# Designing a minibinder against a hydrogenase maturation protease

A phenylalanine on a loop is the only aromatic residue in this site on a hydrogenase maturation protease from Planctomycetota. The rest of the site is largely helical, mixing methionines, alanines and leucines with mostly acidic polar residues. The binder is a 79-residue miniprotein. All structures and effects on binding described here are computed, not measured.

Target sequence: MTVHSPTGSGVISRPKVIGVGNRCRCDDGAGFAVIERIRARRPHLCVVEASGEGASLMELWKPGDEVVLVDAVRSGSAPGRIHRLDALRERIPSGFFHYSTHAFSVAEAIEMARALDLLPSRLIVYGIEGANFSAGTEMSPDVTNAVETLVDRILAEFEDQANTVIESTEVSHA

Starting binder: MNHEVFAKLLELIREFKSGRSSDKIIEIINEIASDITNGHSFKKIFKILIKKIRKKGANDEKAKKLVKALKKLEKEVVD

In silico complex, binder last:
Amino acid sequence: MTVHSPTGSGVISRPKVIGVGNRCRCDDGAGFAVIERIRARRPHLCVVEASGEGASLMELWKPGDEVVLVDAVRSGSAPGRIHRLDALRERIPSGFFHYSTHAFSVAEAIEMARALDLLPSRLIVYGIEGANFSAGTEMSPDVTNAVETLVDRILAEFEDQANTVIESTEVSHA
Amino acid sequence: MNHEVFAKLLELIREFKSGRSSDKIIEIINEIASDITNGHSFKKIFKILIKKIRKKGANDEKAKKLVKALKKLEKEVVD
């Protein structure tokens, strides 16, 4: 029996990376920095910029999409910390997105879409802890480093999908 | 973000899904109308909700009543 083709599932999955932010608010540019680097390294991967306005955000995905969303957060953790949430398996914690200039923002959009059965097939939310959200265009060093780490992490997820037929079954290296 | 408005929108959707009283749903909509202070930022959300509810429950009397109430609210927050 040959290996089952991943394309034989009949599901058309469309990877999409949504970067949320504001280039004029220092570390609030982190989501855009991530998708700019992804676009440069994987130009065929769908990447989208968003302001974080929630109703518009809900229109950026369809039920069949596989979405990674990246936003800067201010949650009280150390700057540059990367948070990961699987929005299909867990609810967004209260206060995770403390920073918002919109009446309806990222966390609200996700919870509204969940209530309306409009979430995509997969929604992974990455938060990069920011240090400085003042007016300005420069990201802090810790956030810049986190951007580079997250780009590699996201690209590896999609590359791992292409390598699903690796013959290692249970190799543990402690 | 108007957290009270958002919470009431979620409650409204849950009441609709549960199949509970239409009067309770209308009451929640009226509370939302009285609480909105920046209603134009919710206008797009109301359009999305109306479209989704119509698609899901086209011949459901509860869905029709909810759509009517949401359209009234949308009109009030635009003005």

Each round mutates the template, meaning the best binder so far, and is compared with it. Mutations always refer to the binder.

## Round 1: L9Y

Leu9, in the binder's first helix, becomes tyrosine. It has no contacts to assign, because the starting design cannot be placed reliably on the target. Predicted binding is weaker. The variant's placement is also uncertain, so contacts offer no explanation, and Leu9 stays.

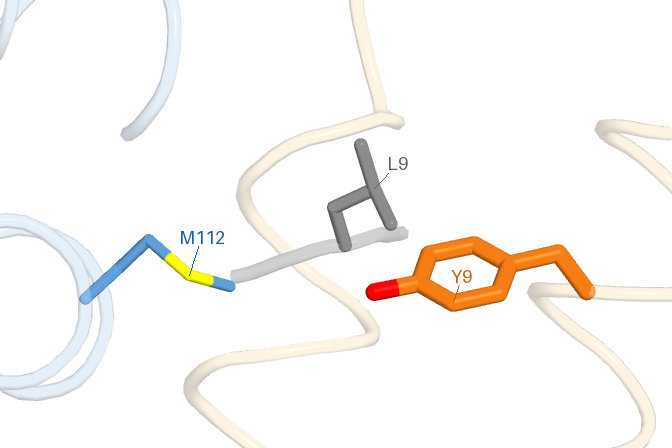
L9Y near target Met112, with the old binder laid onto the new pose (old side chain gray, new one orange, target residues blue). Dashes in these pictures mark polar contacts in a single prediction; only those that persist from model to model count as bonds in the text.

## Round 2: I48L and K52Q

Both positions lie in the third helix of the still unplaced starting binder. Predicted affinity increases, and this pair becomes the template. A defined pose emerges, with Leu48 grazing target Met58 and Gln52 hydrogen bonding to the backbone of target Leu116. That bond may help position the helix, although the two mutations cannot be separated.

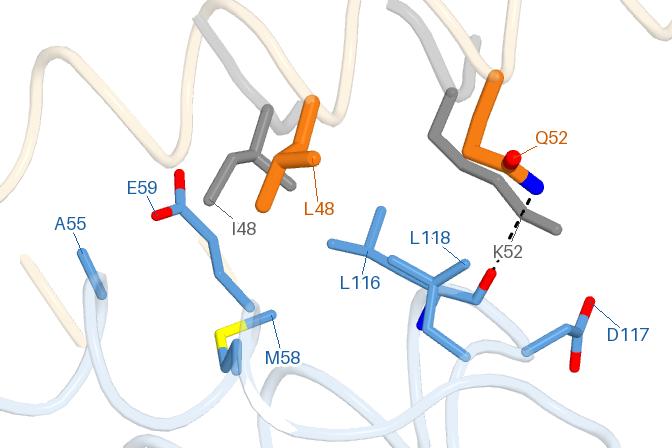
K52Q and I48L, with target Met58, Leu116 and nearby residues.

## Round 3: M1S and K51R

Neither the binder's N-terminal Met1 nor its third-helix Lys51 makes lasting contact with the target. The modelled interaction gets stronger, and both mutations are kept. The new side chains make no lasting contact either, but binder His3 gains a hydrogen bond to target Glu108, and binder Ile45 packs against target Ala55. Any benefit appears indirect.

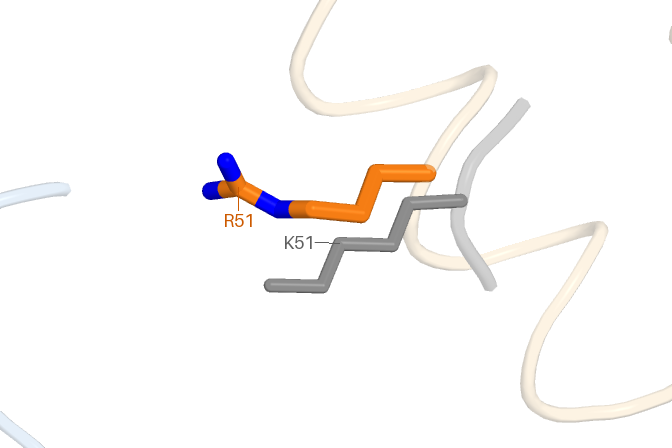
K51R, with no target residue close enough to draw.

## Round 4: S41N, I45V and L49P

Along the binder's third helix, Ser41 brushes target Ala103, Ile45 rests on target Ala55 and Phe104, and Leu49 meets target Leu116. Computed binding goes down sharply, and the template stands. The variant has no dependable pose. Proline, which lacks the amide hydrogen a helix needs, is the likeliest cause, though the shorter valine may also cost packing.

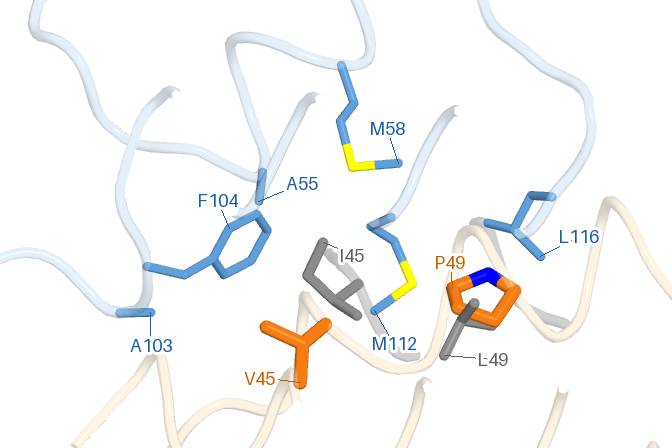
I45V and L49P near target Ala55, Phe104 and Leu116, with the variant laid onto the template's pose.

## Round 5: I45L

This time binder Ile45, against target Ala55 and Phe104, changes alone. Predicted binding is much stronger, and Leu45 enters the template. It keeps Phe104 and trades Ala55 for target Met112. Binder Leu49 also reaches Met112, and binder Arg14 forms a salt bridge with target Glu111, while the His3 hydrogen bond disappears. Leucine is the same size as isoleucine but branches farther from the backbone, which probably fits this hydrophobic patch better.

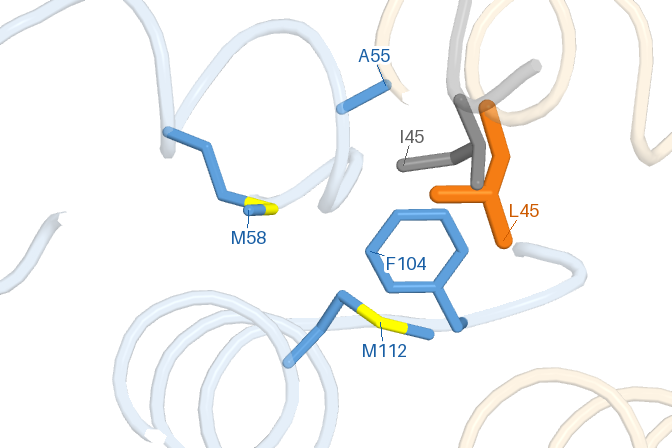
I45L among target Ala55, Met58, Phe104 and Met112.

## Round 6: I13V, S18A and L48I

In the binder's first helix, Ile13 lies against target Ala115 and Leu116, while Ser18 has no regular partner. Binder Leu48 covers target Ala55, Met58 and Glu59. The combination is predicted to be beneficial and is carried forward, returning position 48 to its original residue.

Val13 adds target Met112 to its contacts, Ile48 gives up Met58, and Ala18 stays out of the interface. Binder Lys44 gains Ala55 as Leu49 loses Met112. The smaller valine may let the first helix settle closer, but no single mutation can be credited.

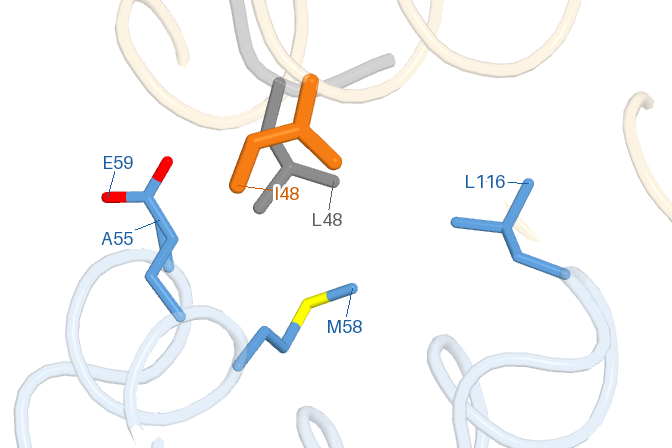
L48I beside target Ala55, Met58, Glu59 and Leu116.

## Round 7: E15S and I29V

Binder Glu15 in the first helix and Ile29 in the second have no persistent contact with the target. Predicted affinity is essentially unchanged, so the template remains. Ser15 and Val29 also lack such contacts, which probably explains the tolerance.

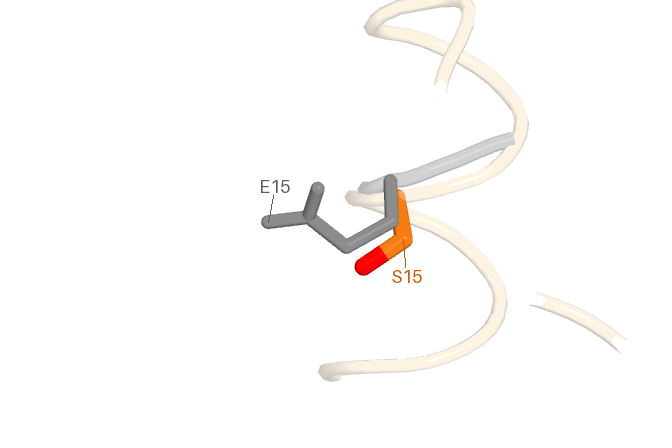
E15S, with no target residue within drawing range.

## Round 8: F6Q and L9V

Binder Phe6 packs against target Phe104, Glu108 and Met112, and Leu9, a turn along the helix, just reaches Met112. The modelled interaction gets far weaker, and the pair is dropped. The binder can no longer be placed with confidence. Replacing an aromatic ring with a polar amide probably removes an important hydrophobic contact, although Val9 may contribute.

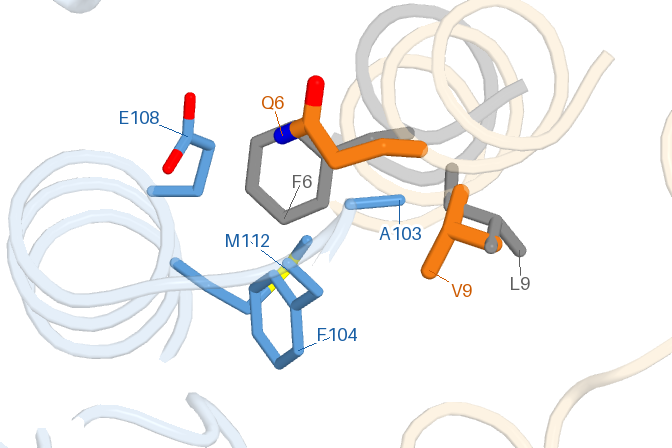
F6Q and L9V near target Phe104, Glu108 and Met112.

## Round 9: F42L and I48V

Two third-helix side chains shrink: Phe42, which contacts target Ala103, and Ile48, which contacts target Ala55 and Glu59. Computed binding goes down, and neither is adopted. Leu42 loses hold of the target, whereas Val48 keeps its partners and adds target Met58, and binder Leu49 regains target Met112. This suggests that the lost reach at position 42 is the main cost.

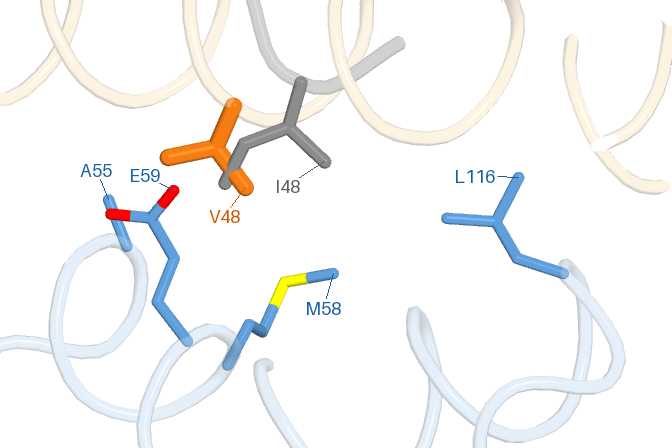
I48V with target Ala55, Met58, Glu59 and Leu116.

## Round 10: F6R and L10P

Binder Phe6 sits on target Phe104, Glu108 and Met112, and binder Leu10 on target Glu111 and Met112. These mutations are predicted to be strongly deleterious and are discarded.

Arg6 hydrogen bonds to the backbone of target His102 and Ala103 and still packs on Phe104 and Glu108, but loses Met112. Pro10 keeps leucine's partners, while binder Arg14 loses its salt bridge. The new hydrogen bonds probably cannot offset both a missing ring and a proline within the helix.

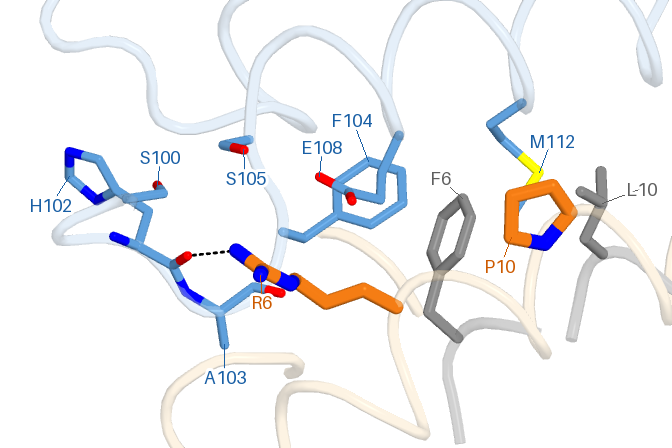
F6R and L10P near target His102, Ala103, Phe104, Glu108 and Met112.

## Round 11: R14L and S41G

Binder Arg14 pairs with target Glu111, and binder Ser41 lightly touches target Ala103. Predicted binding holds about level, and the template is retained. Leu14 packs on target Ala115 instead, and Gly41 still grazes Ala103. Binder His3 regains its bond to target Glu108 and Phe42 reaches target Phe104, while Val13 leaves target Met112. The salt bridge seems replaceable when other contacts compensate.

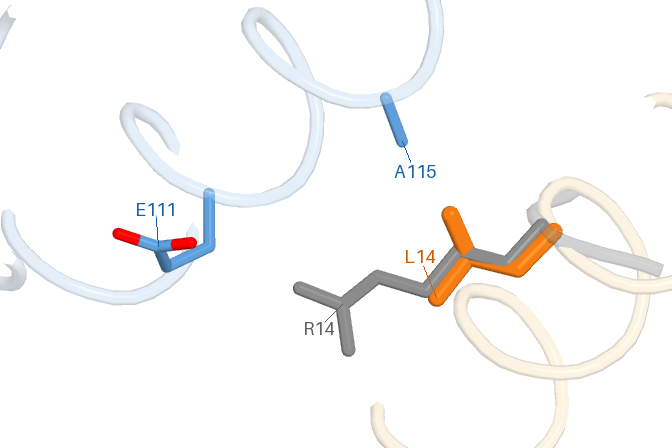
R14L next to target Glu111 and Ala115.

## Round 12: K17T and Q52H

Binder Lys17 forms a salt bridge with target Asp117, and binder Gln52 now rests on target Leu118. The pair is predicted to be neutral and is not kept. Thr17 loses the bridge and only skims target Ala115. His52 keeps Leu118, packs on target Leu116 and hydrogen bonds to its backbone. Loss and gain may cancel, or both may be minor.

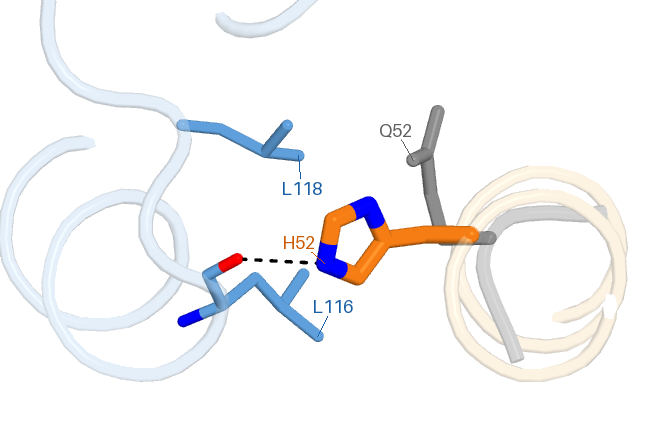
Q52H alongside target Leu116 and Leu118.

## Round 13: S41G and Q52R

Ser41, in light contact with target Ala103, again becomes glycine, and Gln52, on target Leu118, becomes arginine. Computed binding hardly moves, leaving the template in place. Gly41 keeps its light contact. Arg52 packs on target Leu116 and Leu118 and hydrogen bonds to the backbone of Leu116 and Asp117. Binder His3, Phe42 and Leu45 also gain contacts, so added contacts alone need not raise predicted affinity.

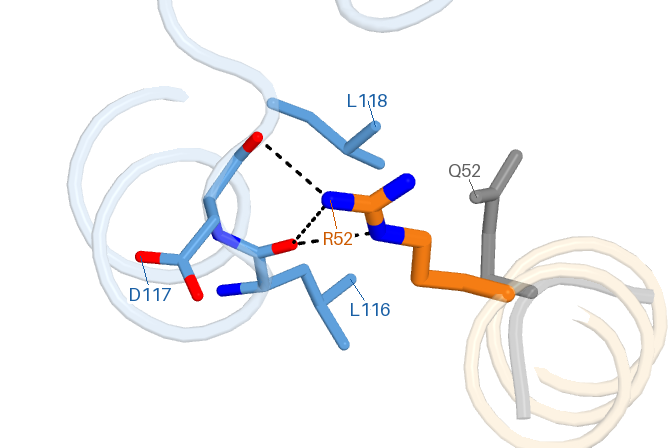
Q52R with target Leu116, Asp117 and Leu118.

## Round 14: L10D and R14I

Binder Leu10 lies across target Glu111 and Met112, and binder Arg14 pairs with the same glutamate. Predicted affinity decreases, and the variant is set aside.

Asp10 makes only glancing contacts, and Ile14 has no steady partner. Binder Val13 loses target Met112 and Phe42 loses target Ala103, although binder Ser41 and Lys44 engage target Glu53. Since losing Arg14 is tolerated in round 11, Asp10 is the likelier cause: it replaces hydrophobic packing with a negative charge beside a glutamate.

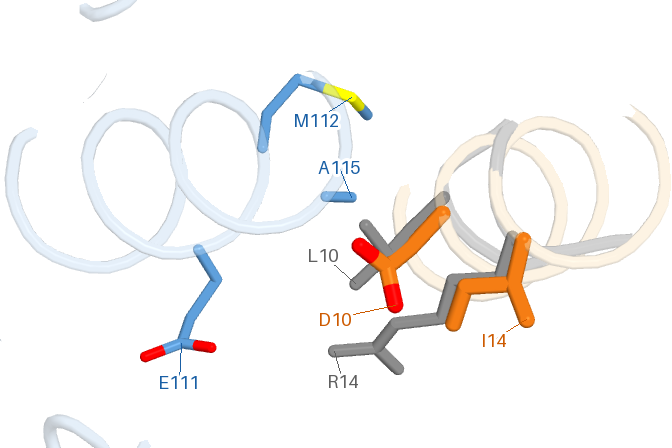
L10D and R14I facing target Glu111, Met112 and Ala115.

## Round 15: F6Q and K44F

Binder Phe6 contacts target Phe104, Glu108 and Met112. Binder Lys44 packs on target Ala55, hydrogen bonds to Ser56 and forms a salt bridge with Glu59. Predicted binding is far weaker, and the template is unchanged. As in round 8, a Gln6 variant has no reliable pose, which points to the loss of Phe6. Phe44 also cannot supply lysine's polar contacts and may add to the cost.

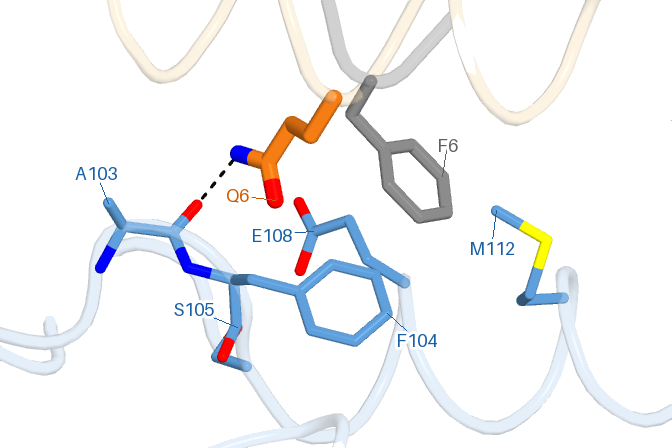
F6Q near target Ala103, Phe104, Glu108 and Met112.

## The resulting design

The best design is the template from round 6, which differs from the start by M1S, I13V, S18A, I45L, K51R and K52Q. Its interface is confidently modelled, and its predicted binding is much stronger than that of the starting binder.

Final binder: SNHEVFAKLLELVREFKAGRSSDKIIEIINEIASDITNGHSFKKLFKILIRQIRKKGANDEKAKKLVKALKKLEKEVVD

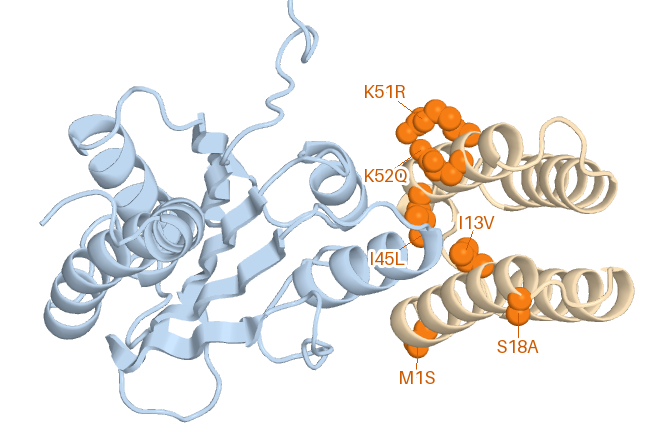
The final complex, with the target pale blue, the binder pale orange and side chains that differ from the start as orange spheres.

## What this target wants

The predictions favor hydrophobic packing from the binder's first and third helices onto target Phe104 and Met112. Leucine at binder position 45 has the clearest support, because it is tested alone. Every variant lacking Phe6 fares far worse, though each carries a second mutation. Leu10 and Val13 also cover Met112, while Phe42, Ile48 and Leu49 extend the nonpolar contact to target Ala103, Ala55 and Leu116, respectively.

Around this patch, the modelled binder meets acidic residues with basic ones: Arg14 pairs with target Glu111, Lys17 and Lys56 with Asp117, and Lys44 and Arg51 with Glu59. The bridges from positions 14 and 17 appear replaceable, and position 52 accommodates glutamine, histidine or arginine in the combinations tried.

The predictions argue against tyrosine at binder position 9 and, from combined mutations, against polar residues at 6, an acid at 10, a smaller side chain at 42 and proline within either contact helix.